Side-chain edits in a minibinder for a gene 25-like lysozyme

The target was a gene 25-like lysozyme from Oscillospiraceae, possibly a single domain of the full protein. Its binding site consisted of a helical face and a neighboring strand.

Target sequence: MTLGEAKIQLASSTMEDAEDICECLKVLYSARAGEQGLDRDFGISLDAVDKPTSVAKALLAAEIVRKTKKYEPRVEVVRIEWDTSKVGQGVLIPKVVLRSV

Starting binder, 88 residues: LEFFKRSLTYFAYLLHRLVGGKEPAEVEQVDPNAPLTYRKEGDSLVIRDIYGNENRFPIEKLKTEKGIDEALQYFAINYVYAEFAANQ

Predicted structure:
């Protein structure tokens, strides 16, 4: 099971902050943890490949929340909505709904 | 991380038994290293984690796939926040 390209929905923030925050989150959610030589924790760990889909979604949700709190503390995750249209191909697509802290 | 994964997996297993019509097992006295405990209170399942947080889930909602997904996400998110609070 792998993570597809995340969609980001940020509740109101300043225009300057919102653009910067969204760009940071796009980079964070697209990176694989361990691939960044200078910071191996940056990115999303995809260690849940053998789990049923419901468990995999919860594990990935927790990972997204943890990394968001660490790397973009100006926002917090409110919920994650899952697009499961490609789950048969082993792909889960998150829509991460966030708000300003 | 390993303890969190065990807790979530065990919770998912428990929820699948509820869909099969099984009552929740009694509390953890059989396994002192269990990653979480649970009990039935009226029409709700109460899950207690290692941080002492209790999460309550209406059993009626746990009879659907959507309800199970929501419960697992809610548990996982609250567990992460409890972990951060404990480490402050």
């Amino acid at each position: 099971m792998t993570l597809g390209e995340a969609k980001i929905q940020l509740a109101s923030s300043t225009m300057e902050d919102a653009e910067d925050i969204c760009e940071c989150l796009k980079v964070l959610y697209s990176a694989r943890a361990g691939e960044q030589g200078l910071d191996r924790d940056f990115g999303i760990s995809l260690d849940a490949v053998d789990k049923p889909t419901s468990v995999a979604k919860a594990l990935l949700a927790a990972e997204i929340v943890r990394k968001t709190k660490k790397y973009e503390p100006r926002v917090e995750v409110v919920r994650i909505e899952w697009d499961t249209s490609k789950v048969g191909q082993g792909v889960l697509i998150p829509k991460v709904v966030l708000r300003s802290v | 991380l390993e303890f969190f994964k065990r807790s979530l997996t065990y919770f998912a297993y428990l929820l699948h038994r509820l869909v099969g019509g099984k009552e929740p097992a009694e509390v953890e006295q059989v396994d002192p290293n269990a990653p979480l405990t649970y009990r039935k209170e009226g029409d709700s399942l109460v899950i207690r984690d290692i941080y002492g947080n209790e999460n309550r889930f209406p059993i009626e909602k746990l009879k659907t796939e959507k309800g199970i997904d929501e419960a697992l996400q809610y548990f996982a998110i609250n567990y992460v926040y409890a972990e951060f609070a404990a480490n402050q």

The target's V55, A58, L59, A62 and V65 formed a nonpolar strip, bordered by the charged K57, R66 and K69. The binder covered it with helices 1 and 4. All structures and binding changes here were predicted by computation, and none was measured. Each variant was built on the best design so far, the current lead, and compared with it.

The first variant combined F4L, K5Q and T9S in helix 1. The binder's F4 had rested on the target's L59 and A62, while K5 grazed D47 and L59, and T9 grazed K51. This form was predicted to grip the target far more tightly, and it became the current lead. Q5 settled against target L59, L4 made only light contacts, and binder D69 gained a hydrogen bond to target S54. Neutral glutamine may suit the nonpolar strip better than lysine, but no edit could be credited alone.

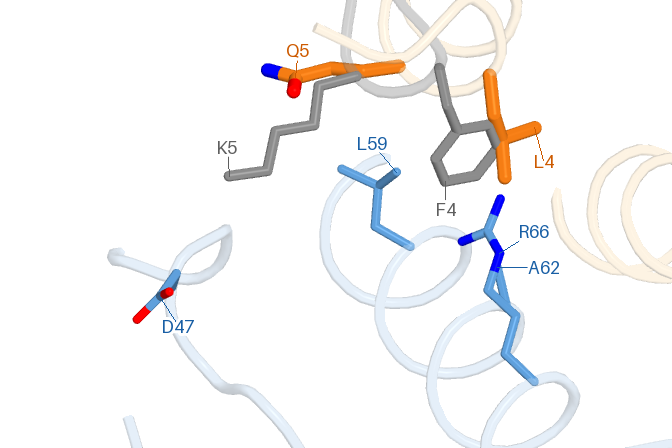
F4L and K5Q with target D47, L59, A62 and R66, showing old side chains in gray, new ones in orange and target residues in blue. The close-ups each come from a single predicted structure, whose polar contacts are dashed; the text follows the consensus of the predictions, so the two can differ.

E83L, in helix 4, replaced a glutamate that formed a salt bridge with target R66. Given this edit, the variant was expected to fall far short of the current lead. L83 found no lasting partner, although binder L1 now leaned on R66. Losing the charge pair was the likely cost.

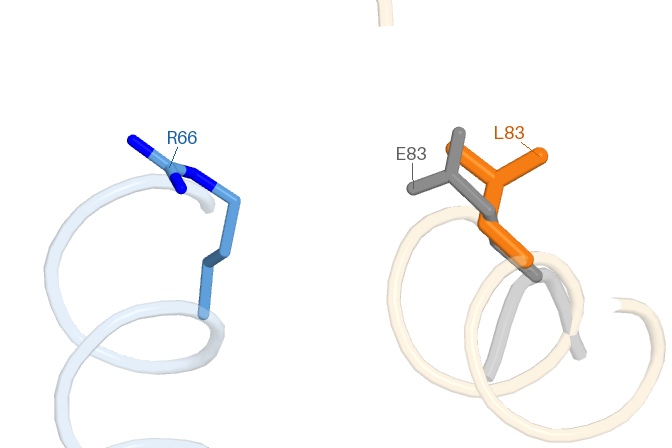
E83L with target R66.

Next came K40F, A76V and Y81K. K40, in strand 1, had no stable target contact. In helix 4, A76 sat against target A58, while Y81 touched V65, K69 and E76 and hydrogen-bonded to the V77 backbone. Predicted binding went down. F40 stayed off the target and V76 added a contact with A62, but K81 only skimmed the surface. The tyrosine's lost interactions were a plausible cause, though crowding by valine could have contributed.

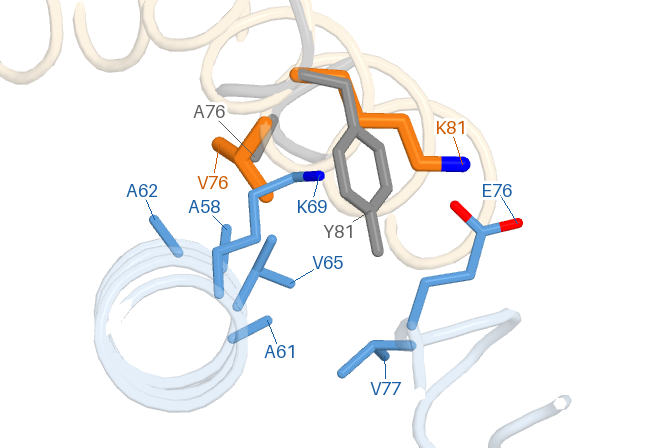
Y81K and A76V with target A58, A62, V65, K69, E76 and V77.

L8I changed a helix 1 leucine that lay against target A58 and L59. The isoleucine form was modelled as holding the target less tightly. It touched the same residues, but binder D69 lost its hydrogen bond to target S54, and binder Q73 lost contact with A61. Branching closer to the backbone may have altered how the helices sat.

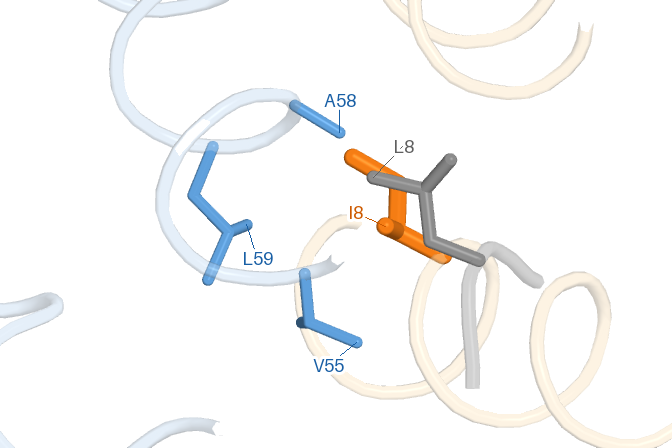
L8I with target V55, A58 and L59.

A76L enlarged the helix 4 alanine facing target A58. The variant was expected to trail the current lead by a wide margin. It could not be placed reliably on the target, so its contacts were unknown. Probably the two helices approached too closely here to admit a leucine.

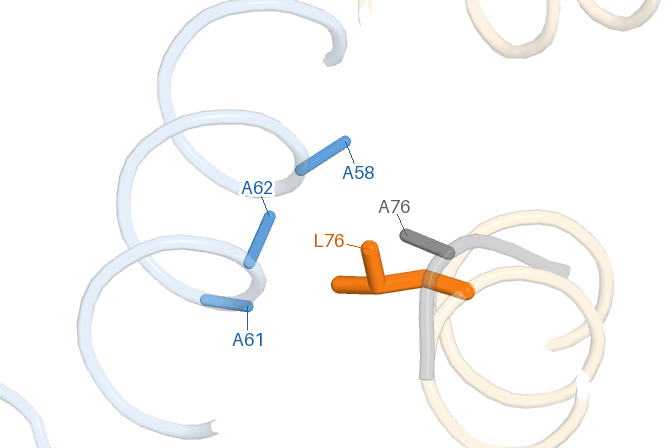
A76L with target A58, A61 and A62.

L8E put a charge in place of the leucine covering target A58 and L59. Computed binding dropped sharply, and no dependable bound arrangement emerged. Burying a carboxylate against nonpolar side chains strips away its water without supplying a partner, which likely explained the loss.

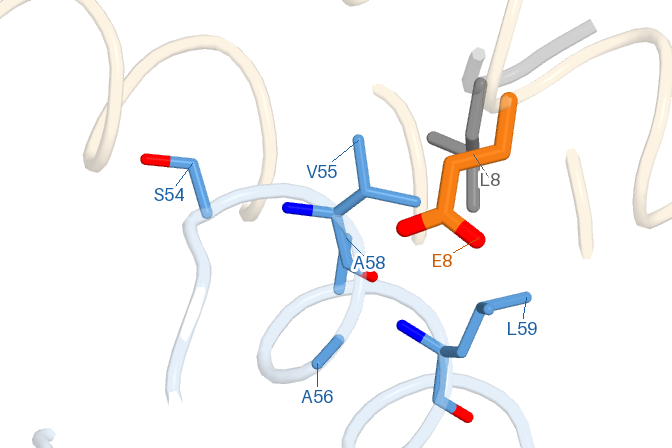
L8E, laid onto the earlier design's pose, with target V55, A58 and L59.

Another variant joined L8P, Y81D and F84L. L8 had touched target A58 and L59, Y81 had reached from V65 to the V77 backbone, and F84, also in helix 4, had lain along R66 and K69. The predicted grip was far weaker, and the binder's placement was uncertain. Proline tends to disrupt helices, and both rings were removed, so any of the edits might have been responsible.

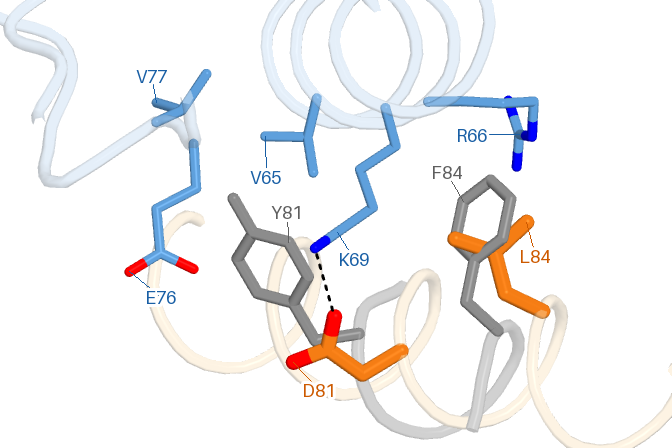
Y81D and F84L with target V65, R66, K69, E76 and V77.

V27L lengthened a helix 2 side chain that made no regular contact with the target. With this edit, the variant was expected to surpass the current lead, and it took that place. L27 also stayed clear of the target, while binder Q73 gained a hydrogen bond to target W82. An indirect effect through the binder's own packing was possible, but the contacts did not establish one.

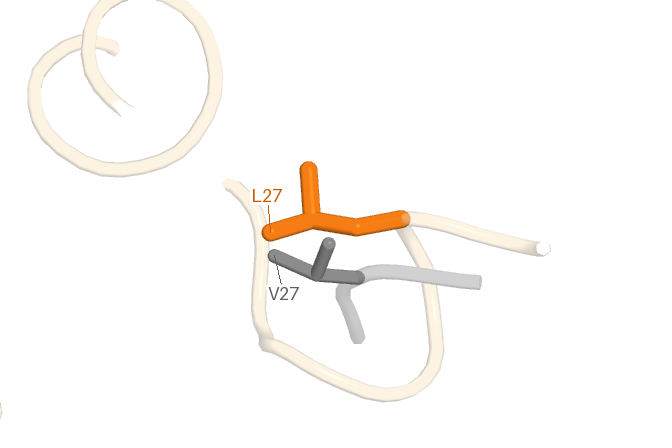
V27L, with no target residue near enough to draw.

S9K replaced a helix 1 serine that, in this lead, brushed target K51. Predicted binding went up, and the edit was carried forward. K9 only grazed target V55. Elsewhere, binder Y81 gained contact with E76 and lost it with K69, and Q73's bond to W82 disappeared. These small shifts gave no clear explanation for the gain.

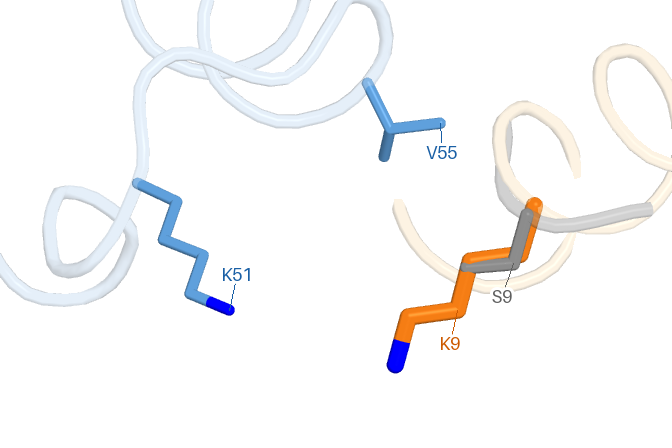
S9K with target K51 and V55.

F84R exchanged the ring lying along target R66 and K69 for arginine. This form was predicted to hold the target much more loosely. R84 kept only the K69 contact. The ring had probably benefited from the hydrocarbon stems of both target residues, whereas arginine brought a positive charge to an already positive patch.

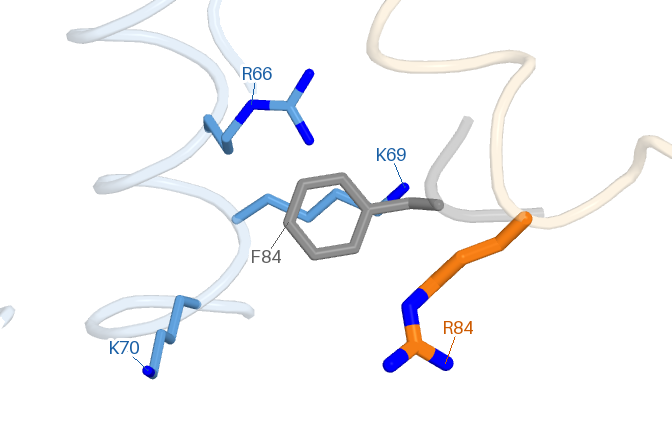
F84R with target R66, K69 and K70.

L4Y altered a helix 1 leucine that by now rested on target L59. The variant was expected to fall short of the current lead. Y4 made no lasting contact, and the binder shifted: Q5 and L8 left the strip, while its Y10 met target V55 and its L14 met A58 and L59. The bulkier, more polar tyrosine apparently fitted the earlier arrangement poorly.

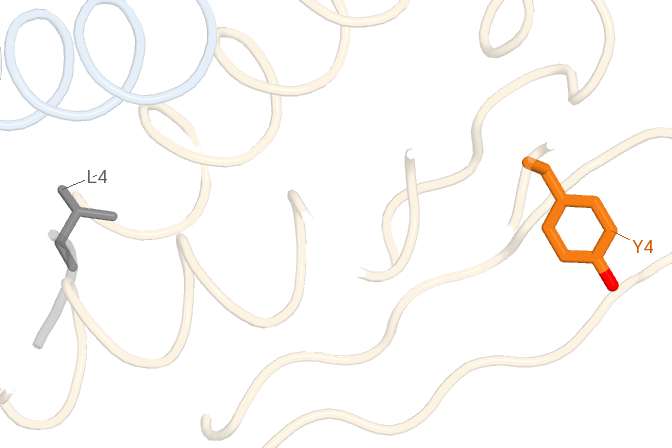
L4Y, with the old binder laid onto the new pose and no target residue near enough to draw.

D69P, Y81N and F84M came together in helix 4. D69 had a hydrogen bond to target S54 and a salt bridge with K57. Y81 met V65, E76 and the V77 backbone, and F84 met R66 and K69. Modelled binding declined. M84 kept both partners, but P69 merely rested on S54, and N81 only brushed V65 and K69. New contacts from binder E23 and E26 seemingly could not offset the combined losses.

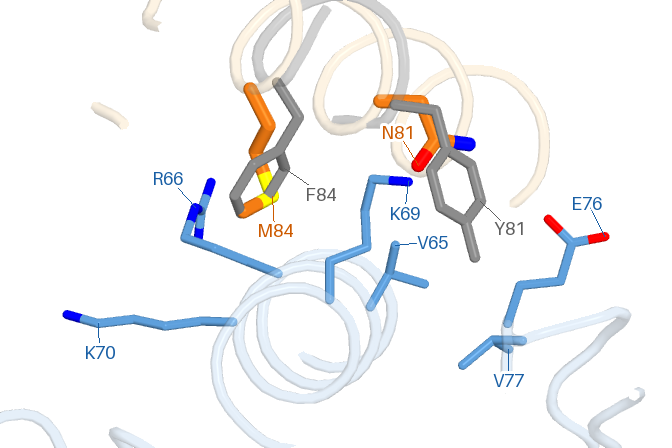
Y81N and F84M with target V65, R66, K69, E76 and V77.

A12E changed a helix 1 alanine just within reach of target V55. The glutamate form was predicted to grip about as tightly, so the current lead stayed. E12 made fuller contact with V55. At this edge of the site its charge could probably remain in water, costing little and adding little.

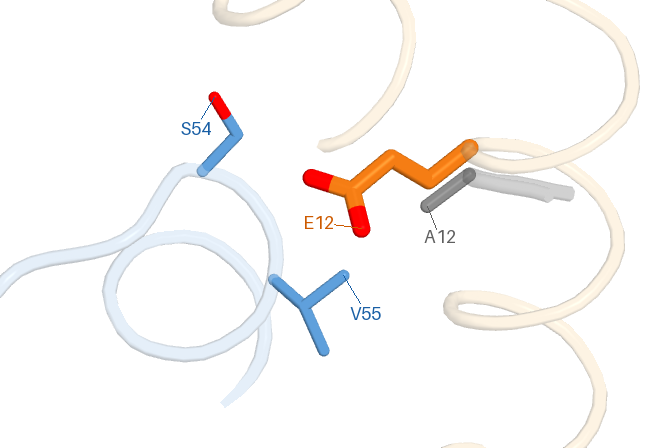
A12E with target S54 and V55.

Q5Y, D69G and Y81V followed. Q5 had touched target L59, D69 had bonded to S54 and K57, and Y81 had engaged V65, E76 and V77. Given these edits, the variant was expected to bind less well than the current lead. Y5 moved to target K51 and V55, G69 lost both partners, and V81 touched only K69. The missing polar bonds may have mattered, though the edits' effects could not be separated.

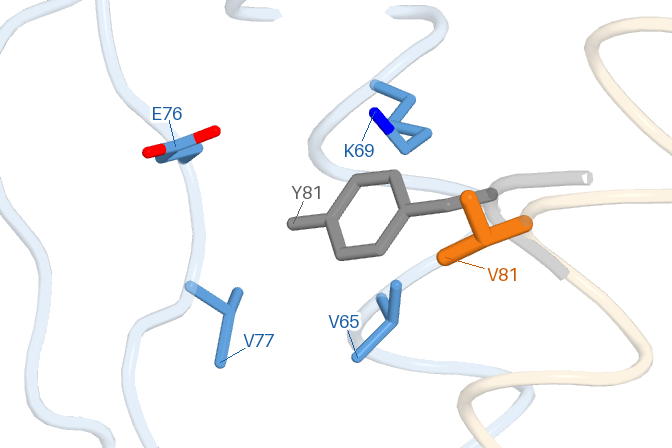
Y81V with target V65, K69, E76 and V77.

Y81F removed just the hydroxyl from the tyrosine that touched target V65 and E76 and bonded to the V77 backbone. Computed binding went down. F81 still met V65 and picked up K69, but the hydrogen bond and the E76 contact were gone. This suggested that the hydroxyl mattered in its own right, consistent with every other variant edited here.

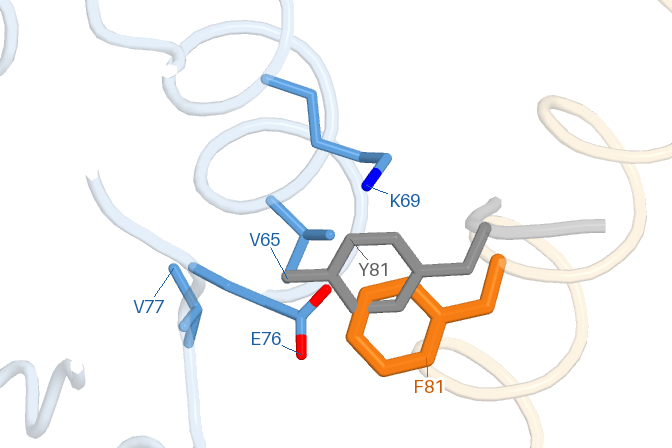
Y81F with target V65, K69, E76 and V77.

K9T, V80I and F84I were tried together. K9 had grazed target V55, V80 in helix 4 had nestled among A62, V65 and R66, and F84 had covered R66 and K69. This form was predicted to grip less tightly. I80 retained its partners, but T9 lost touch with the target and I84 lost R66. Giving up the ring or the lysine could each have contributed, as could extra bulk at position 80.

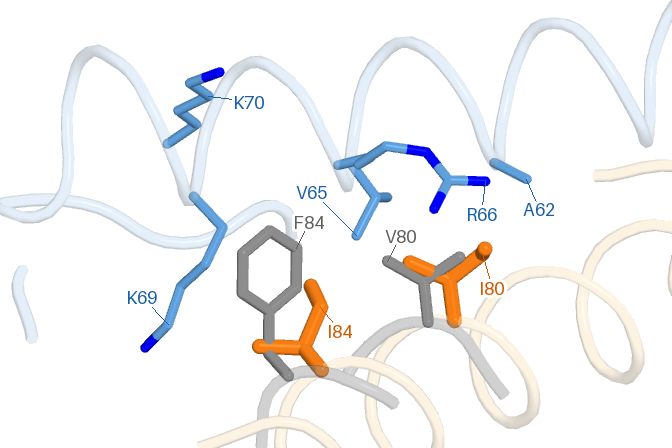
V80I and F84I with target A62, V65, R66, K69 and K70.

The best design overall differed from the start by F4L, K5Q, T9K (by way of serine) and V27L. Its interface was modelled with confidence, and its predicted binding was far better than the starting binder's.

Final sequence: LEFLQRSLKYFAYLLHRLVGGKEPAELEQVDPNAPLTYRKEGDSLVIRDIYGNENRFPIEKLKTEKGIDEALQYFAINYVYAEFAANQ

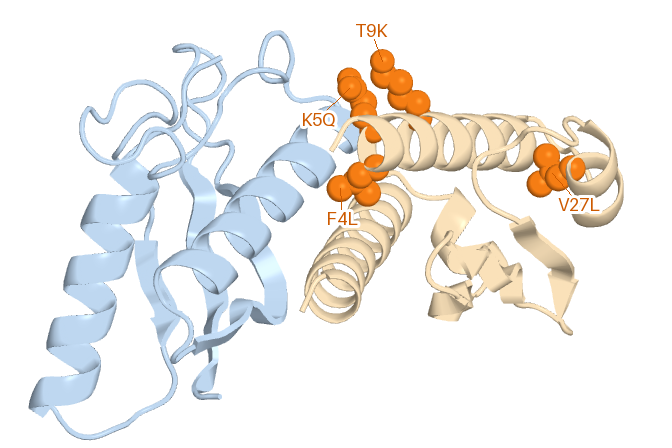
The final complex, with the target in pale blue, the binder in pale orange and side chains that differ from the start as orange spheres.

The predictions favored a binder that covered the target's nonpolar strip with closely fitting side chains. In helix 1, that meant leucine at position 8 over target A58 and L59, with L4 and Q5 also meeting L59. In helix 4, it meant a small alanine at 76 against A58, with nonpolar I77 and V80 over V65. Lysine at 9 and leucine at 27 were preferred too, for reasons the contacts left open.

Around the strip, the predictions favored specific partners: aspartate at 69 for target S54 and K57, tyrosine at 81 for the V77 backbone, glutamate at 83 near R66, and phenylalanine at 84 along R66 and K69. Support for D69 came only from combined edits. Binder L72 against S54 and Q73 bonded to the I80 backbone also belonged to the interface, but were never varied. The changes to avoid were extra bulk at 76, charge or early branching at 8, tyrosine at 4, loss of the hydroxyl at 81 or the acid at 83, and a positive charge at 84.